# An antibody Fv against a bacterial core-binding domain protein

Let's begin with the starting design, an antibody Fv, and how it sat on its target, a bacterial core-binding (CB) domain-containing protein, or possibly one domain of it.

The target: MESGNATIEPKPQKLLDRVRSAIRLRHYSPRTEEAYVGWIRRFVFFHHKRHPTEMGDAEVRQFLSDLAEKQSVSASTQNQALNALVFLYREVLQLPLGKMEPFVRAKRPKNLPLC

The starting design: VH: EVQLVQSGAEVKKPGASVKVSCKASGYTYTKGFMYWVRQAPGQGLEWIGEISDNFDFENFNEKFKSRATLTVDTSTSTAYLELSSLRSEDTAVYYCARGAPMAYWGQGTLVTVSS VL: DIQMTQSPSSLSASVGDRVTITCKASQNVDRYLAWFQQKPGKAPKGLIYSASTLQSGVPSRFSGSGSGTDFTLTISSLQPEDFATYYCQQDFGSSITFGQGTKVEIK

The predicted pose of the binder on its target:
């Protein structure tokens, strides 16, 4: 929406700047912004610095499975990663992920330890 | 088809600076990571640094960090390496490389530093 | 920095021979290891990434194996065009480092 500004064309944004802008437009918290940018960076580095537009459902599934199996993250942590990547593909890249094959889900703790 | 075309050979005196360009030509992406590597005569490969404007990331070999600058001009699909305070031991062929990882390489730019 | 040490530094072999080059990392690099081929006067060419994944267009006689600290490049049946120097490279640590290279000469 333009509110009386000059017709200055915006310069192309870097991918992470586009991600931050999309997050801020939706009024997500700064903590969510930091988390999503972090997950997107980890995803890219996990896949040997491939660009997300060259990746898709299989790569997301591989990354999420690695989080559960090799890094033993909690279910909430894995879901946060999933949400960040779904956001990236749907809201920023407009390349929505399709139906995914099953991936290894992180287990939820059943009995919390003291502390 | 991805091709990287580098600027021509340079002859420099000690203390000078050099700026090597690396232009993606044909149907090529400025996305992802660009790497810079050099090879002194008769020697192996030495990484200088890497940059990705899409991921707001740059990283340098500590040996070059104080003297090297990496930039990308997305409007021209061109990456640049600038190396300052040249010494005779900086004589080498300088390569740019792109892809996951370093799948595509430029033809190399010979930089000769001599008094 | 993570040091990458290749063995042997050079070798001579006949067409049809199986050639094995090893690369040892001073620290764990997981699967973030690549192999490159370089012919005299030419830029390097990517052969393998992620330890064992063949780059597009690379002949199937090339294969890679290993993880962690010990890696191997194998050429199952050496061809005349395989005369080159081969480098391993890690991209796990804070910096990218290459092995010193292995020169393969055809008898």
């Amino acid at each position: 929406m333009e509110s009386g500004n000059a017709t200055i064309e915006p310069k192309p944004q870097k991918l992470l700047d586009r991600v931050r802008s999309a997050i801020r437009l939706r009024h997500y918290s700064p903590r969510t912004e930091e988390a999503y940018v972090g997950w997107i960076r980890r995803f890219v580095f996990f896949h040997h610095k491939r660009h997300p537009t060259e990746m898709g459902d299989a790569e997301v599934r591989q990354f999420l499975s690695d989080l559960a199996e090799k890094q033993s993250v909690s279910a909430s942590t894995q879901n946060q990663a999933l949400n960040a990547l779904v956001f990236l593909y749907r809201e920023v890249l407009q390349l929505p992920l399709g139906k995914m094959e099953p991936f290894v889900r992180a287990k939820r703790p059943k009995n919390l330890p003291l502390c | 088809e991805v091709q990287l075309v580098q600027s021509g050979a340079e002859v420099k005196k000690p203390g000078a600076s050099v700026k090597v360009s690396c232009k993606a030509s044909g149907y090529t992406y400025t996305k992802g990571f660009m790497y810079w590597v050099r090879q002194a005569p008769g020697q192996g490969l030495e990484w200088i640094g890497e940059i990705s404007d899409n991921f707001d990331f740059e990283n340098f070999n500590e040996k070059f960090k104080s003297r090297a600058t990496l930039t990308v001009d997305t409007s021209t699909s061109t990456a640049y390496l600038e190396l300052s305070s040249l010494r005779s031991e900086d004589t080498a062929v300088y390569y740019c490389a792109r892809g996951a990882p370093m799948a595509y390489w430029g033809q190399g730019t010979l930089v000769t530093v001599s008094s | 920095d993570i040091q990458m040490t290749q063995s042997p530094s050079s070798l001579s072999a006949s067409v049809g021979d199986r050639v094995t080059i090893t690369c040892k990392a001073s620290q764990n690099v997981d699967r973030y290891l690549a192999w490159f081929q370089q012919k005299p006067g030419k830029a390097p060419k990517g052969l393998i990434y992620s330890a064992s994944t063949l780059q597009s267009g690379v002949p199937s006689r090339f294969s890679g194996s290993g993880s962690g600290t010990d890696f191997t490049l194998t050429i199952s049946s050496l061809q005349p065009e395989d005369f080159a120097t081969y480098y391993c490279q890690q991209d796990f640590g804070s910096s990218i480092t290459f092995g010193q290279g292995t020169k393969v000469e055809i008898k």

Nobody measured binding here; every structure and outcome came from a prediction model. Numbering runs sequentially along each chain, and residues without a VH or VL label belong to the target.

In CDR-H2, VH Phe55 nestled among Leu15, Leu16, Val44, His51 and Pro52, its backbone hydrogen-bonded to Arg41. VH Asp53 lay against Lys14, VH Asn54 bonded to the backbone of Leu15 and Leu16, and VH Phe57 rested on helical Phe45.

The Fv also gripped a target loop. VH Glu50 and VL Asp91 formed salt bridges with Lys49, while VH Phe33 touched both Lys49 and Phe45. VH Ala100 met Arg50, VH Lys31 met His51, and VL Tyr32, VL Tyr49 and VL Ser50 surrounded His48.

## VH p.Phe33Leu, VH p.Phe55Ser and VL p.Tyr49Thr

VH p.Phe33Leu, VH p.Phe55Ser and VL p.Tyr49Thr: predicted binding deteriorated versus the starting design, which remained the running best. The pose changed. VH Ser55 traded its predecessor's largely hydrophobic surroundings for a backbone hydrogen bond to Lys14. VH Leu33 kept Phe45 but lost Lys49, and framework VL Thr49 let go of His48. With several aromatic rings removed together, we could not blame any one.

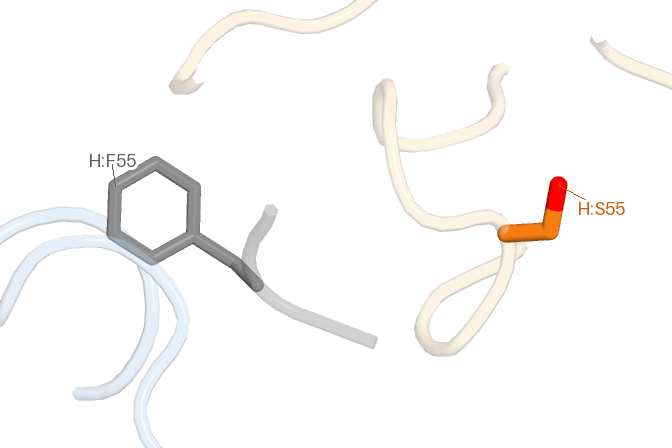
VH p.Phe55Ser, with the earlier binder overlaid on the variant's pose and no target residue near enough to draw; close-ups show old side chains in gray, new ones in orange and target residues in blue. Each close-up shows one of several predicted models, with close polar atoms joined by dashes; the text goes by what most predictions agree on, which may be fewer bonds.

## VH p.Phe57Tyr and VH p.Pro101Ser

The VH p.Phe57Tyr and VH p.Pro101Ser substitutions boosted predicted affinity for the target, and both were carried forward. VH Tyr57 kept an aromatic ring against Phe45 while adding a hydroxyl. In CDR-H3, VH Ser101 grazed His48, where the proline had made no lasting contact. Such small differences did not reveal which substitution helped.

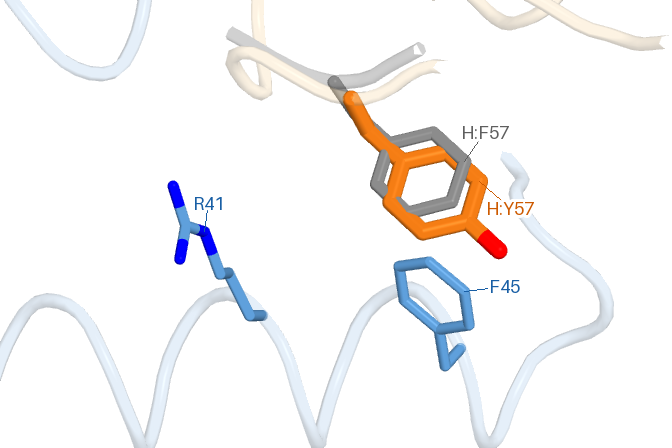
VH p.Phe57Tyr beside target Arg41 and Phe45.

## VH p.Phe55Lys and VH p.Ser101Leu

VH p.Phe55Lys with VH p.Ser101Leu seemed to diminish predicted affinity sharply, and we kept the running best. The model could not place this design reliably, so there were no new contacts to read. Putting a charge among Leu15, Leu16 and Val44 was plausibly costly, though the bulkier leucine near His48 may also have mattered.

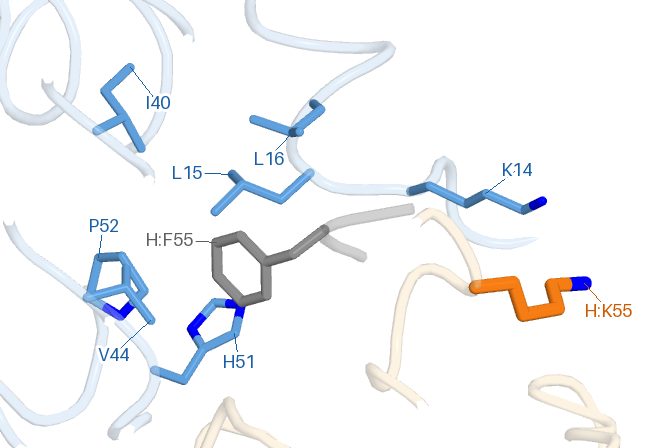
VH p.Phe55Lys overlaid on the earlier pose, with target Lys14, Leu15, Leu16, Ile40, Val44, His51 and Pro52.

## VH p.Phe33Ala, VH p.Phe55Met and VH p.Tyr57Phe

Introduced into the running best, VH p.Phe33Ala, VH p.Phe55Met and VH p.Tyr57Phe produced a large loss in predicted binding and were dropped. Again no trustworthy pose emerged. Alanine would offer little to Phe45 and Lys49, and methionine, though hydrophobic, lacks a flat, rigid ring. The remaining substitution simply restored the original residue facing Phe45.

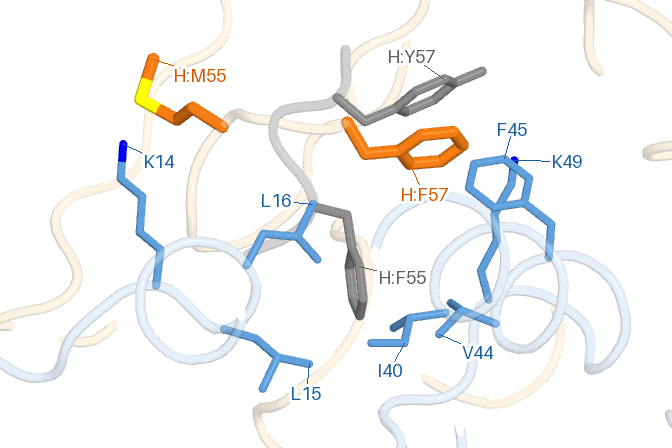
VH p.Phe55Met and VH p.Tyr57Phe overlaid on the earlier pose, with target Lys14, Leu15, Leu16, Ile40, Val44, Phe45 and Lys49.

## VL p.Arg31Asn

For the VL p.Arg31Asn design, modelled binding probably persisted about unchanged, and the running best stood. In CDR-L1, VL Arg31 had leaned on Phe46 and hydrogen-bonded to its backbone. The shorter asparagine bonded to His48 instead, while VL Tyr49 lost touch with that histidine. It looked like an even trade.

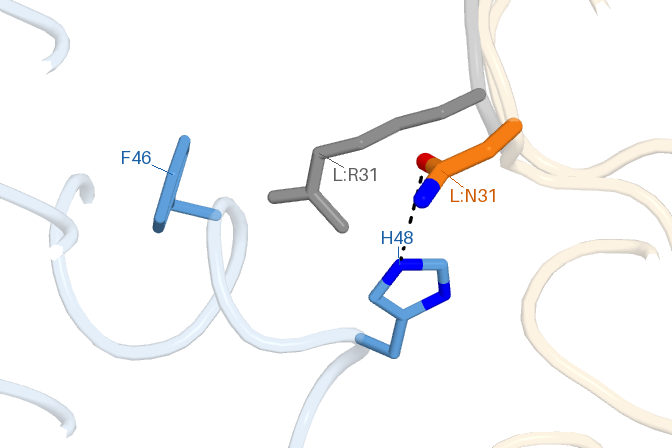
VL p.Arg31Asn with target Phe46 and His48.

## VH p.Tyr35Phe and VL p.Tyr32Arg

VH p.Tyr35Phe and VL p.Tyr32Arg: predicted binding deteriorated severely versus the running best, so neither was kept. VH Phe35 still touched Lys49. VL Arg32 preserved the tyrosine's contacts with His48 and the Phe46 backbone, and added hydrogen bonds to His48 and the Phe45 backbone. But look at the neighbours: VL Arg31 lost its packing against Phe46, and VL Tyr49 and VL Ser50 lost theirs against His48. The new bonds may have come at the expense of the surrounding fit.

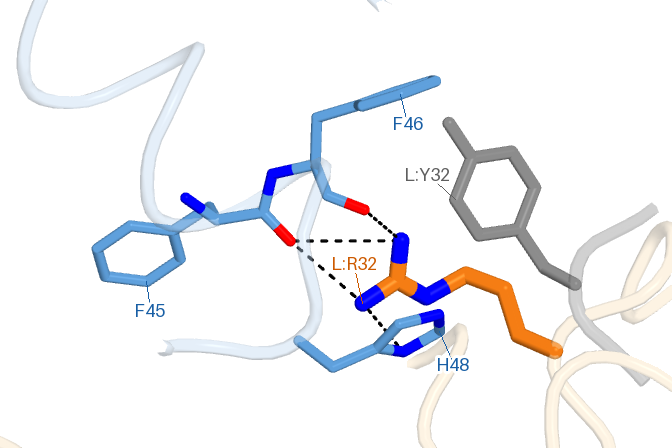
VL p.Tyr32Arg with target Phe45, Phe46 and His48.

## VH p.Asn54Asp, VH p.Ser101Arg and VL p.Asp91Glu

Together, VH p.Asn54Asp, VH p.Ser101Arg and VL p.Asp91Glu compromised predicted affinity and were set aside. VH Asp54 retained the asparagine's contacts and added a hydrogen bond to His51. VH Arg101 pressed more fully against His48, and VL Glu91 lay along Lys49, keeping the salt bridge. Meanwhile, VL Arg31 lost its packing against Phe46, VL Tyr49 left His48, and VL Ser50 lost its bond to that histidine. Perhaps the longer side chains displaced the light chain.

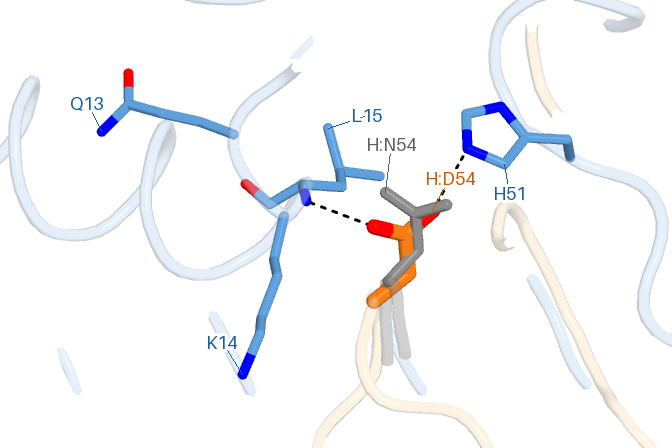
VH p.Asn54Asp with target Gln13, Lys14, Leu15 and His51.

## VH p.Phe33Glu and VL p.Arg31Met

VH p.Phe33Glu with VL p.Arg31Met seemed to diminish computed affinity drastically, and the running best stayed. The design had no dependable pose. Glutamate might appear a natural partner for Lys49, but it removed a ring that also covered Phe45. Methionine, for its part, could not replace the arginine's hydrogen bond to Phe46. Either could have contributed.

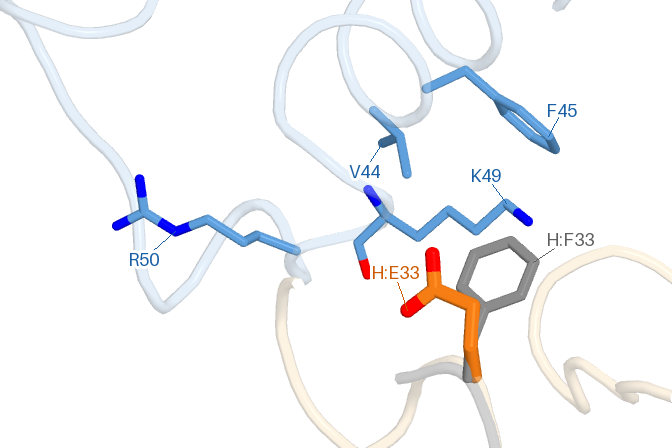
VH p.Phe33Glu overlaid on the earlier pose, with target Val44, Phe45, Lys49 and Arg50.

## VH p.Thr30Gly, VH p.Asn54Asp and VL p.Arg31Asn

Introduced into the running best, VH p.Thr30Gly, VH p.Asn54Asp and VL p.Arg31Asn produced a gain in predicted binding, and all were carried forward. VH Asp54 again added a bond to His51. VL Asn31 again switched from Phe46 to His48, with VL Tyr49 losing contact. VH position 30 made no stable contact before or after. Since the VL substitution had been neutral alone, the aspartate was an attractive explanation, but the glycine could have acted indirectly.

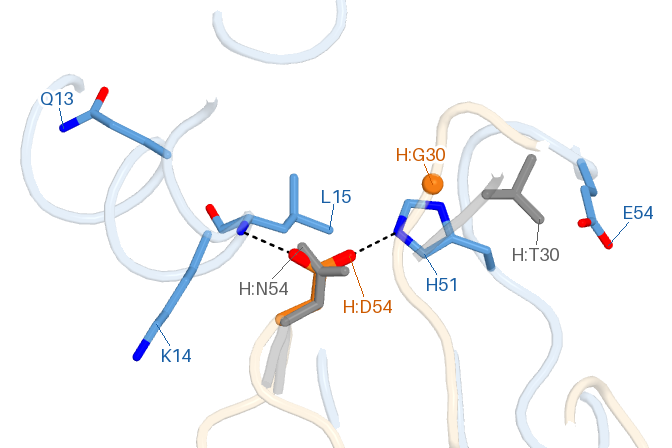
VH p.Asn54Asp and VH p.Thr30Gly with target Gln13, Lys14, Leu15, His51 and Glu54.

## VH p.Asp54Ser

For the VH p.Asp54Ser design, modelled binding probably deteriorated, so the aspartate stayed. Serine kept only the backbone-to-backbone bond with Leu16, giving up the contacts with Leu15 and His51. This lone substitution suggested that the position needed a polar side chain long enough to reach those partners.

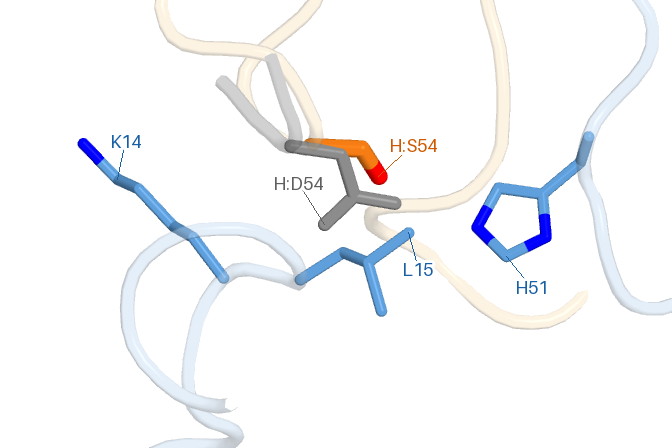
VH p.Asp54Ser with target Lys14, Leu15 and His51.

## VH p.Phe55Gly

VH p.Phe55Gly: predicted binding deteriorated steeply versus the running best, which we retained. The contacts with Leu15, Leu16, Val44, His51, Pro52 and Arg41 vanished, and the Fv adopted another pose, with VH Gly55 bonding through its backbone to Lys14. Here the position was finally tested alone, and the result pointed to the phenylalanine as an anchor.

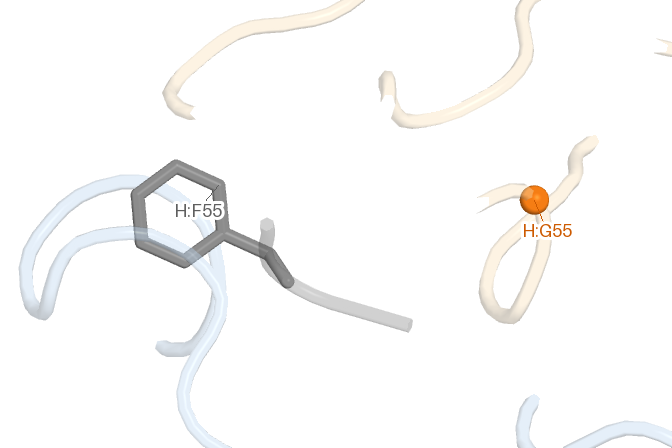
VH p.Phe55Gly, with the earlier binder overlaid on the variant's pose and no target residue within drawing range.

## VH p.Glu50Arg and VL p.Asn31Ser

The VH p.Glu50Arg and VL p.Asn31Ser substitutions badly compromised predicted affinity and were discarded. The model settled on no convincing arrangement. Arginine put a positive charge where glutamate had paired with Lys49, making repulsion the likely cause, although the bond from VL Asn31 to His48 was also at stake.

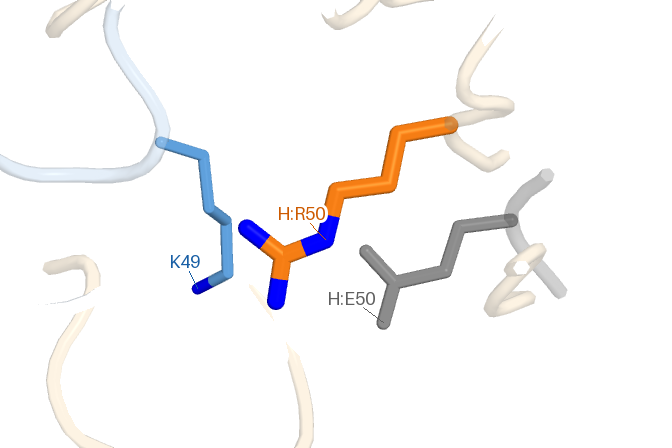
VH p.Glu50Arg with target Lys49.

## VH p.Asp53Pro

VH p.Asp53Pro seemed to enhance predicted affinity, and this design became the running best. Both residues lay against Lys14, so the contacts did not explain the gain. Proline restricts the backbone, and it may have steadied CDR-H2 in a shape that presented VH Asp54 and VH Phe55 well.

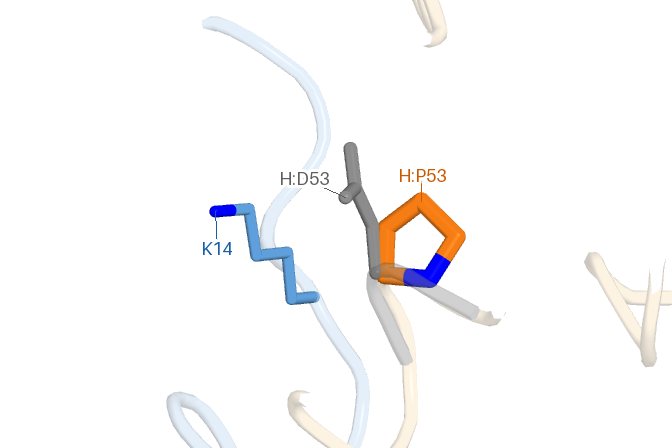
VH p.Asp53Pro with target Lys14.

## VH p.Lys31Gln, VH p.Ala100Val and VL p.Thr53Ile

Introduced into the running best, VH p.Lys31Gln, VH p.Ala100Val and VL p.Thr53Ile produced no real change in predicted binding and were not adopted. VH Gln31 only brushed His51, as the lysine had, and VH Val100 took over the contact with Arg50. VL position 53 stayed clear of the target. VL Tyr49 and VL Ser50 gained packing against His48, to no evident benefit.

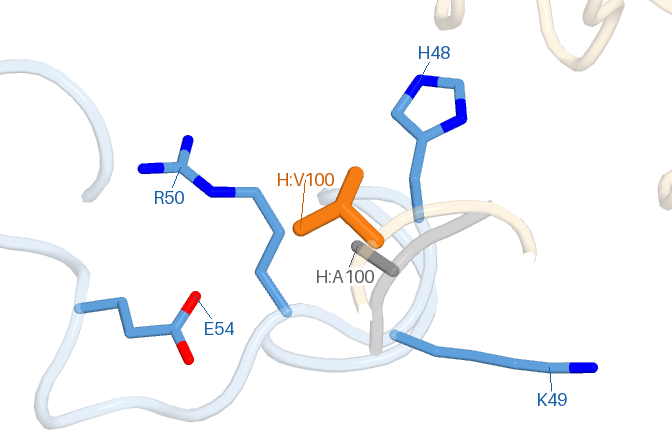
VH p.Ala100Val with target His48, Lys49, Arg50 and Glu54.

## VH p.Lys31Gln, VH p.Ala100Val and VL p.Ser52Thr

For the design with VH p.Lys31Gln, VH p.Ala100Val and VL p.Ser52Thr, modelled binding probably remained much the same, leaving the running best in place. The VH substitutions again preserved the contacts with His51 and Arg50. VL Thr52, like the serine, had no steady partner, and VL Ser50 gained packing against His48. These positions appeared to tolerate modest changes.

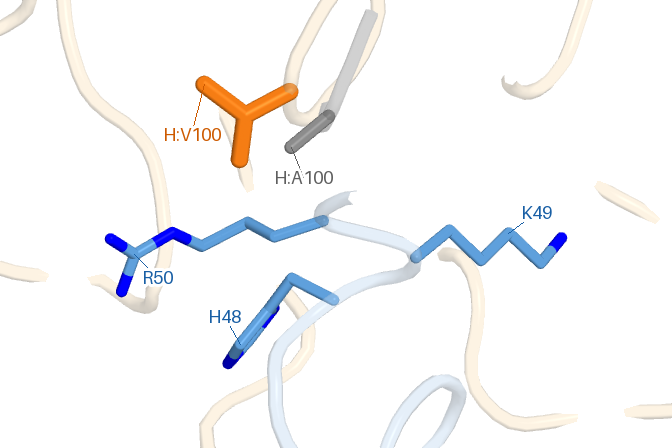
VH p.Ala100Val with target His48, Lys49 and Arg50.

## VH p.Tyr35Trp, VH p.Tyr57Ile and VH p.Ala100Gln

VH p.Tyr35Trp, VH p.Tyr57Ile and VH p.Ala100Gln: predicted binding deteriorated versus the running best, and none was kept. VH Trp35 met Lys49 more fully than the tyrosine had, VH Ile57 still touched Phe45, and VH Gln100 added a hydrogen bond to Arg50. However, VL Tyr32 lost its bond to the Phe46 backbone. Added bulk, or the missing ring opposite Phe45, may have outweighed the gains.

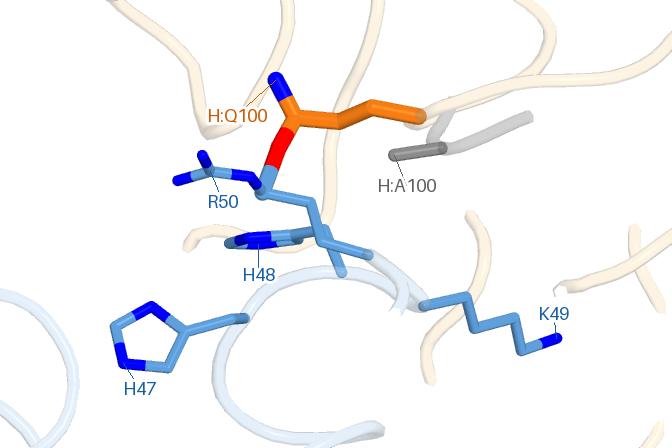
VH p.Ala100Gln with target His47, His48, Lys49 and Arg50.

## What the target wanted

The best design overall combined VH p.Thr30Gly, VH p.Asp53Pro, VH p.Asn54Asp, VH p.Phe57Tyr, VH p.Pro101Ser and VL p.Arg31Asn. It was predicted to bind far better than the starting design, with a confidently modelled interface.

Its sequence: VH: EVQLVQSGAEVKKPGASVKVSCKASGYTYGKGFMYWVRQAPGQGLEWIGEISPDFDYENFNEKFKSRATLTVDTSTSTAYLELSSLRSEDTAVYYCARGASMAYWGQGTLVTVSS VL: DIQMTQSPSSLSASVGDRVTITCKASQNVDNYLAWFQQKPGKAPKGLIYSASTLQSGVPSRFSGSGSGTDFTLTISSLQPEDFATYYCQQDFGSSITFGQGTKVEIK

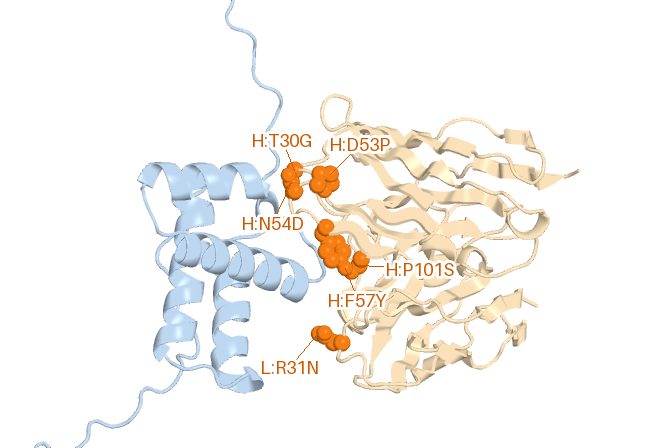
The whole final complex, with the target in pale blue, the binder in pale orange and side chains that differ from the start as orange spheres.

So what did the predictions favor? Above all, they favored VH Phe55 in the patch formed by Leu15, Val44, His51 and Pro52, preceded by VH Pro53 against Lys14 and VH Asp54 bonding to His51 and the Leu15 backbone. The best designs had aromatics at VH 33 and VH 57 against Phe45, and acids at VH 50 and VL 91 around Lys49. VL Tyr32 and VL Ser50 held His48, while alanine or valine at VH 100 sufficed for Arg50. VH Asp56 sat near the like-charged Asp17, a possible liability that went untested.

The predictions argued against shrinking VH Phe55 or VH Asp54 and, less directly, against removing VH Phe33, facing Lys49 with a positive charge, or crowding the loop around His48 with longer side chains. On this target, extra hydrogen bonds offered no predicted advantage in the designs that also lost the surrounding fit.